A lysine stands on an exposed strand of the transcriptional regulator MraZ, offering both a positive charge and a long hydrocarbon stem. Around it lies the site considered here: several strands rich in polar side chains, nearby loops and a short helix.

The target sequence was: MPLFMSKYTNKVDRKGRVSVPAQFRAALPSGFQKSIVVYQAVNHDAVECCDLLHIEKVNDSFEGFAPYSDEHDEFSLALMSGLVELTFDGNGRIILPQDLMEFAGITEYATFAGKGKTFQVWEPEAFKQELEKARNKVKEKRSMLRFRPDINSGSDKGGDNDRS

The starting design, a helical minibinder of 71 residues, was: GPLMTLGEAIDAMDATVAELKRSGAGREEALAAHRRVSEELLAQLTDPEDVEEAREHFAIRYRELEEWYAQ

Structure prediction before any mutation:
């Protein structure tokens, strides 16, 4: 199972051609290192990227829907119709489809960000802003935990005297 | 030694930067190592368009390395 980590910013040429980081290409499963699958990210204006085996797992997550249900049909159509397989050239580059570049706001530079089982491609300034938001949420939660007093519920005296 | 492809040069620089970060090298040492490796890799490319693309890639990695040490 791939593990995509770290971030890398690469230049995008006028055709939409961009180098995919060697660490991300090396993390692709054996036998599947010649291409990636790309699509619009669900929660961000970014390009989601993964290997085909990961797509099979996402597709299997529809097991909670009844076969031939409207929900199964709608989710399958929304996801599968938007997938594009991109093959690496001899220098480890892909050509990003124009519609995905427009969706993500990508022009001259693209930031490749690892997210564990997938990676994403971002416009660099948008990624910086999103990363700062994520860092601030982590700091807020950690700060709240540090300021909570330890609560010992064993000292609650609810009037029940269990003296044996 | 032998001539390199653009892809191999890009990958070699990325491996170098990753190792510099992993090894705990100091800022001055890391930036100097990047410059040395950049010169060595550029010298192994022959196509002028490949040289220009590699140079731009290496410059991006240099700036990212500077930012890494500034955090």
């Amino acid at each position: 199972m791939p593990l995509f980590m770290s971030k890398y910013t690469n230049k995008v040429d006028r055709k939409g051609r961009v180098s995919v980081p060697a660490q991300f290409r090396a993390a692709l499963p054996s036998g599947f290192q010649k291409s990636i699958v790309v699509y619009q990210a669900v929660n961000h204006d970014a390009v989601e990227c993964c290997d085909l085996l990961h797509i099979e797992k996402v597709n299997d997550s529809f097991e909670g829907f009844a076969p031939y249900s409207d929900e199964h049909d709608e989710f399958s159509l929304a996801l599968m119709s938007g997938l594009v397989e991109l093959t690496f050239d001899g220098n480890g580059r892909i050509i990003l489809p124009q519609d995905l570049m427009e969706f993500a706001g990508i022009t001259e530079y693209a930031t490749f960000a690892g997210k564990g089982k997938t990676f994403q491609v971002w416009e660099p300034e948008a990624f910086k802003q999103e990363l700062e938001k994520a860092r601030n949420k982590v700091k807020e939660k950690r700060s709240m935990l540090r300021f909570r007093p330890d609560i010992n519920s064993g000292s609650d005296k609810g009037g029940d005297n269990d003296r044996s | 030694g032998p001539l390199m492809t653009l892809g191999e040069a890009i990958d070699a620089m990325d491996a170098t930067v990753a190792e510099l970060k992993r090894s705990g090298a100091g800022r001055e040492e890391a930036l100097a190592a990047h410059r040395r490796v950049s010169e060595e890799l550029l010298a192994q490319l022959t196509d002028p368009e490949d040289v220009e693309e590699a140079r731009e890639h290496f410059a991006i990695r240099y700036r990212e390395l500077e930012e890494w040490y500034a955090q």

Every structure and binding effect described here was predicted by computation, and none was measured at the bench.

At the outset, the binder's first helix rested L6 and G7 against target N91, while its D11 formed a salt bridge with target R25. On the third helix, E53 paired with target R93, and E56 with that lysine, K11. Farther along, binder I60, R61 and E64 met the target strand around T9.

The first candidate carried D14E, in the first helix, and the modelled interface improved. The aspartate had made no lasting contact, whereas the glutamate hydrogen-bonded to the backbone of target A22, probably thanks to its extra methylene. Although binder I60 lost its contact with target Y109, this became the working design.

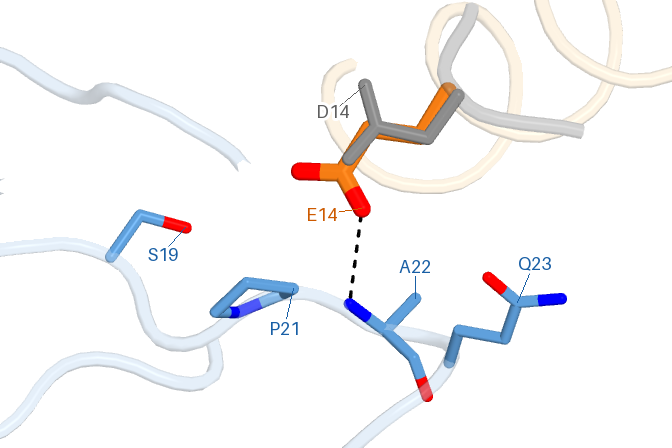
D14E, with the old side chain in gray, the new one in orange, and target S19, P21, A22 and Q23 in blue. Dashes in these pictures mark polar contacts in a single prediction; the text goes by what most predictions agree on, which may be fewer bonds.

With R61M, in the third helix, computed binding went down sharply. The arginine had hydrogen-bonded to target N10 and the backbone of T9. Methionine has length but no side-chain donors, which may be why this candidate could not be placed reliably on the target.

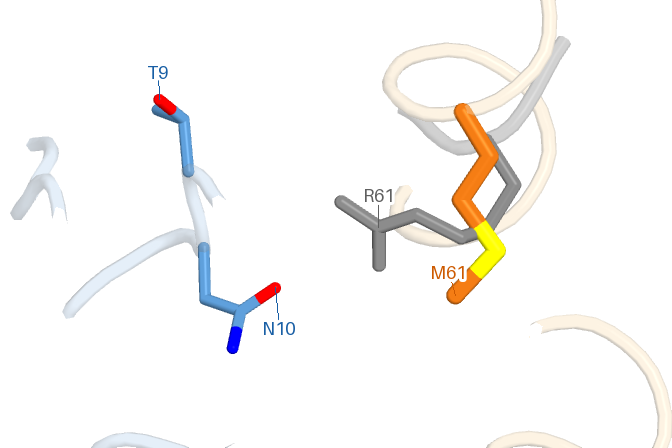
R61M beside target T9 and N10.

T5Q and L6Y together left predicted binding essentially unchanged. In the binder's opening loop, Q5 only grazed target G90 and N91, much as threonine had grazed N91. Y6 kept the leucine's contact with N91 and also reached target R93. The added contact brought no evident benefit, and the pair was dropped.

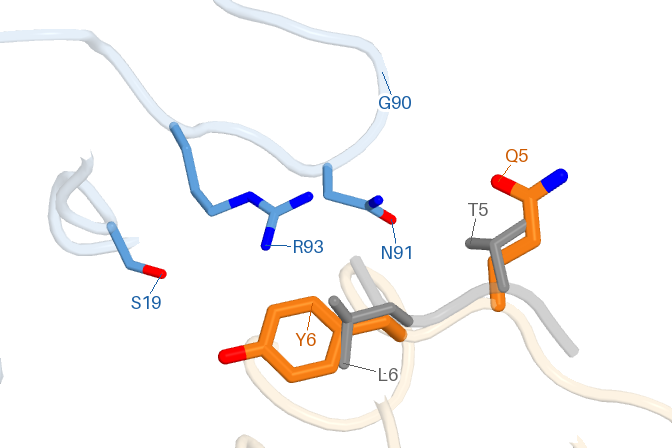
T5Q and L6Y with target S19, G90, N91 and R93.

The combination of E56W and H57Q, in the third helix, was predicted to destabilize the complex. Tryptophan removed the charge that had paired with target K11, while glutamine replaced a histidine that only brushed target N10. The lost salt bridge is a plausible cause, but no dependable binding geometry emerged to show it.

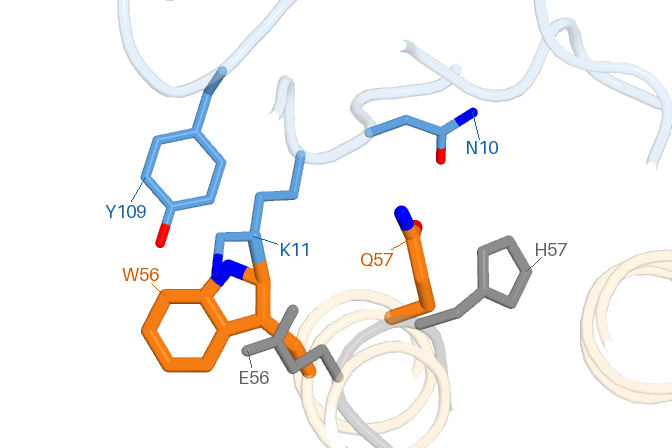
E56W and H57Q near target N10, K11 and Y109.

E56Q, on its own, was expected to hurt binding. Glutamine still lay against target K11 but could not form the salt bridge, and contacts gained by binder E14, R61 and E64 did not compensate. Since glutamine is nearly the same shape as glutamate, the charge itself seemed to matter.

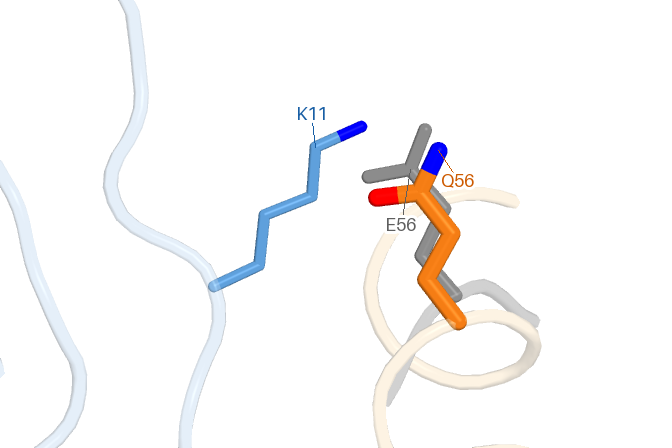
E56Q next to target K11.

When A9V was paired with E53R, the modelled interface deteriorated badly, leaving the binder's placement uncertain. A9, in the first helix, had made no regular contact, but E53 had bridged to target R93. One arginine facing another could be repelled, though the valine might also have contributed.

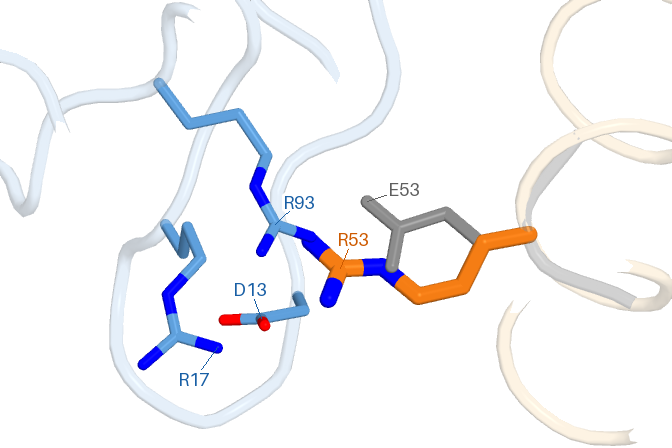
E53R, overlaid on the earlier design's pose, with target D13, R17 and R93.

The next candidate combined I10V, E14R and E56I, and was predicted to diminish binding greatly. Binder I10 had only skimmed target S19, whereas the glutamates had held the backbone of target A22 and the charge of K11. With no trustworthy model of the new complex, the damage could not be apportioned.

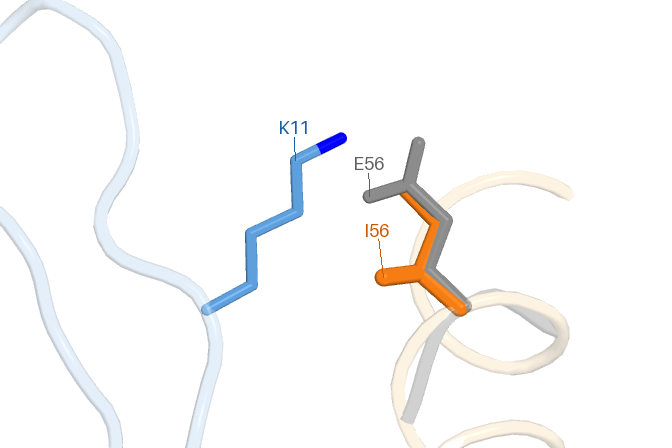
E56I, superimposed on the earlier design's pose, beside target K11.

L6S, E53D and E56W together sent computed binding far down, and no clear arrangement was found. Serine offered less surface to target N91, aspartate shortened the reach toward R93, and tryptophan gave up the salt bridge to K11. Any of these could have mattered.

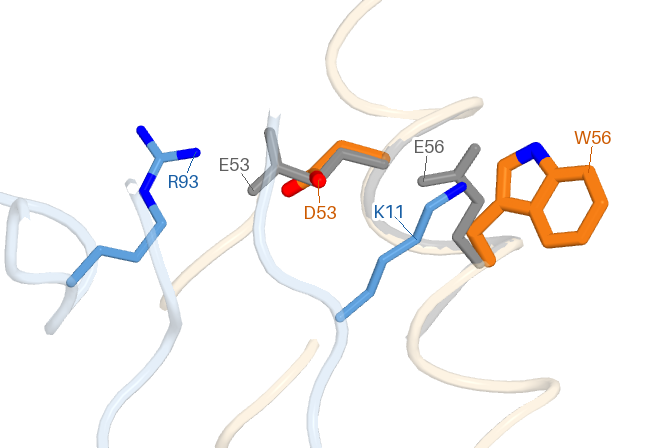
E53D and E56W, set onto the earlier design's pose, with target K11 and R93.

In the first helix, G7L with E14F was predicted to destabilize the complex. The glycine's backbone had hydrogen-bonded to target N91, a close approach that leucine might obstruct, and a phenylalanine side chain could not replace the glutamate's bond to target A22. The new model was too uncertain to confirm either idea.

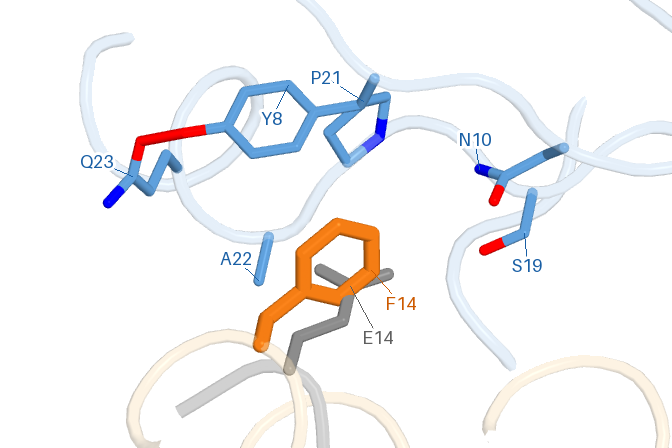
E14F among target Y8, N10, S19, P21, A22 and Q23.

E14V alone made the modelled interface deteriorate severely, with no settled position for the binder. Valine is short, nonpolar and poorly suited to helices, so it presumably forfeited the bond to target A22 and may have strained the first helix too.

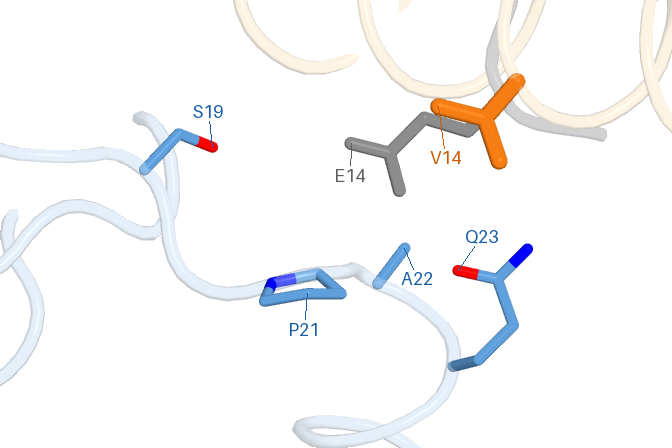
E14V with target S19, P21, A22 and Q23.

R61L was expected to hurt binding a great deal. Like methionine, leucine could not supply the hydrogen bonds to target T9 and N10, and again no convincing complex formed in the model. This edge of the target strand appeared to need a polar partner.

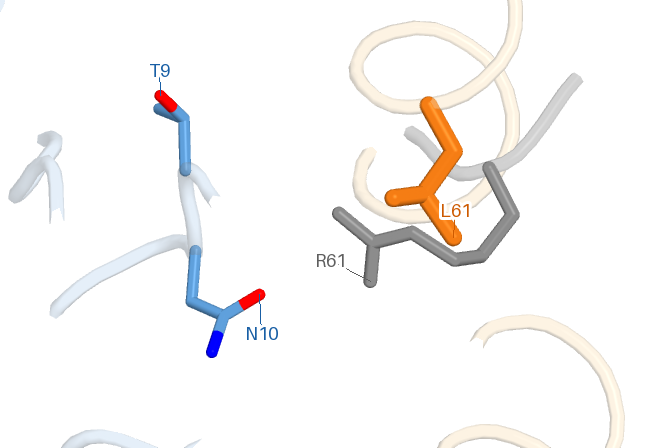
R61L alongside target T9 and N10.

For L6D with D11H, computed binding fell steeply, and the docking became unreliable. Aspartate put a charge where leucine had leaned on target N91. Histidine replaced a residue that had both touched target A22 and paired with R25. Both changes plausibly loosened the first helix's hold.

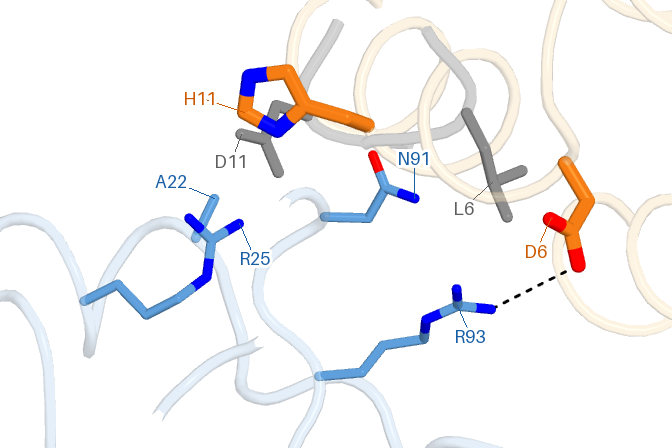
L6D and D11H with target A22, R25, N91 and R93.

Then came E53W and H57M, which were predicted to boost binding strongly. Position 53 traded its salt bridge for a broad ring that lay against target K11, D13, R17, V18 and R93 and hydrogen-bonded to S19. M57 settled against target N10, which histidine had scarcely reached, and binder E14 gained packing against target Y8, P21 and A22. Lysine and arginine stems can cradle an aromatic ring, which may explain how such a charged patch suited tryptophan. Neither substitution was tested alone, and both entered the working design.

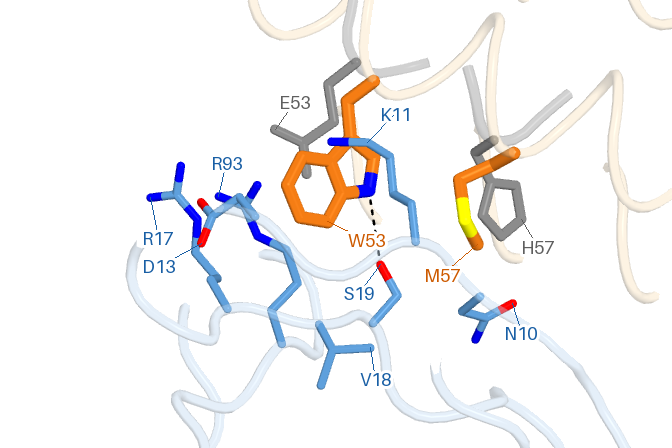
E53W and H57M amid target N10, K11, D13, R17, V18, S19 and R93.

With E64Q, late in the third helix, computed binding went down. By this stage E64 had no persistent contact with the target, and glutamine made only glancing contact with target T9. The contacts did not explain the loss.

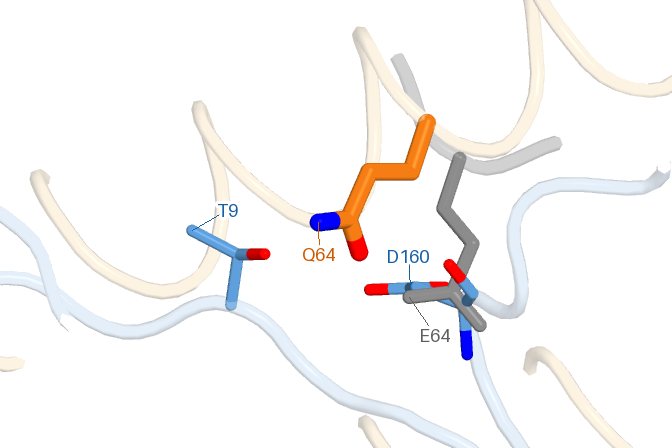
E64Q with target T9 and D160.

A candidate bearing E19R, A33E and W53Y was predicted to stabilize the complex. Tyrosine stayed against target K11, D13 and R93 and hydrogen-bonded to the backbone of K11 and S19, so its hydroxyl may have anchored the smaller ring. Binder positions 19 and 33, in the first and second helices, had no sustained target contact before or after, though they could have acted indirectly. All three substitutions were carried into the working design.

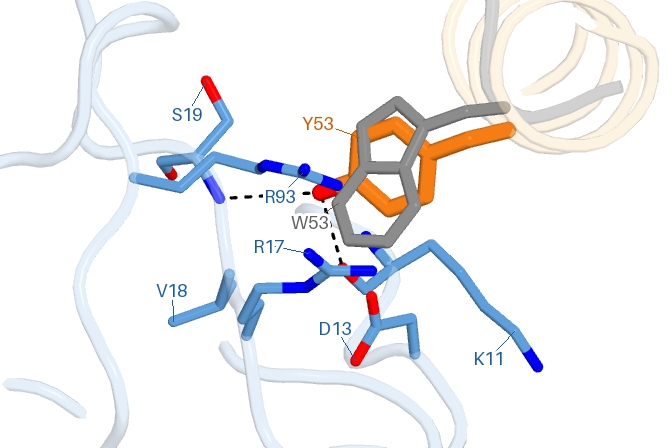
W53Y with target K11, D13, R17, V18, S19 and R93.

L6D, now by itself, was predicted to diminish binding markedly. The aspartate hydrogen-bonded to target N91 and formed a salt bridge with R93, while binder T5 and E52 gained links to target N91 and R14, respectively. However, the leucine's packing was gone, as was the bridge from binder E56 to target K11. The new polar contacts may not have repaid those losses and the cost of stripping water from a charge.

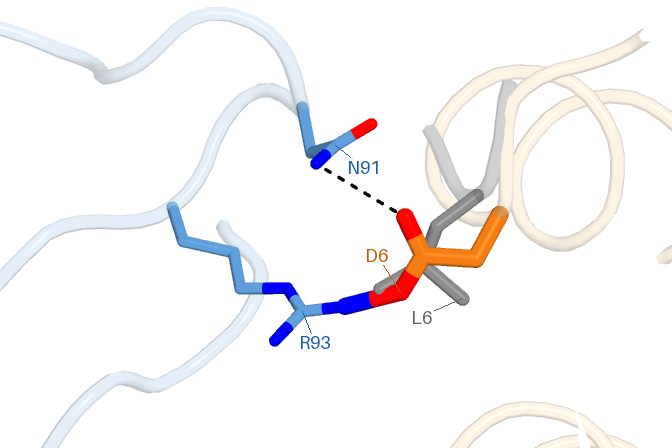
L6D beside target N91 and R93.

With M57T and R61S, the modelled interface deteriorated greatly. Threonine still touched target N10 but lacked the methionine's contact with K11, and serine kept none of the arginine's hydrogen bonds. Binder E64 gained contacts with target T9, yet L6 and I60 came away from target N91 and N10, respectively. The shorter side chains probably left the strand poorly covered.

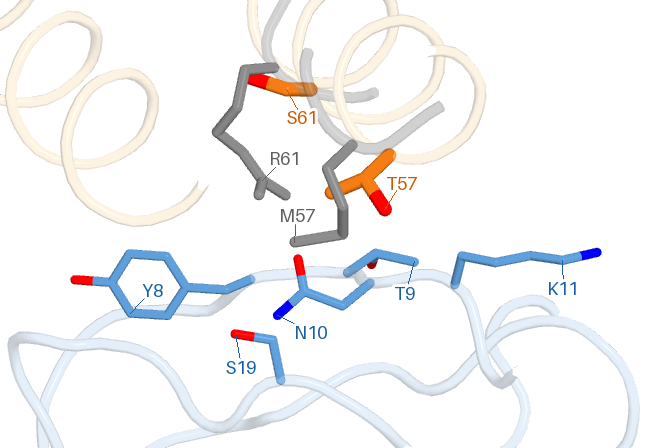
M57T and R61S along target Y8, T9, N10, K11 and S19.

The best design overall therefore carried D14E, E19R, A33E, E53Y and H57M. Its interface was modelled with confidence, and its predicted binding was far better than at the start.

Its sequence was: GPLMTLGEAIDAMEATVARLKRSGAGREEALAEHRRVSEELLAQLTDPEDVEYAREMFAIRYRELEEWYAQ

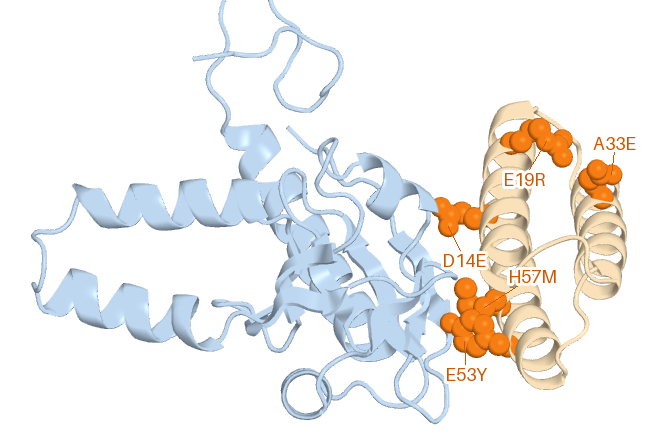
The final complex, with the target in pale blue, the binder in pale orange and the side chains that differ from the start as orange spheres.

What, then, did this target want from a binder? On the third helix, the predictions favored an aromatic ring able to hydrogen-bond at position 53, together with methionine at 57, covering the patch around target N10, K11 and R93. They favored a negative charge at 56 for target K11, and arginine at 61 to donate hydrogen bonds to target T9 and N10, with I60 packing alongside.

On the first helix, they favored glutamate at 14, long enough to reach the backbone of target A22 and Q23, and a bulky, uncharged residue at 6 against target N91. Binder G7 and D11 looked worth keeping, although each was changed only alongside another residue. The predictions argued against aspartate at 6, valine at 14, a neutral residue at 56, a hydrophobic one at 61 and glutamine at 64, and against assuming that extra polar contacts make a better interface.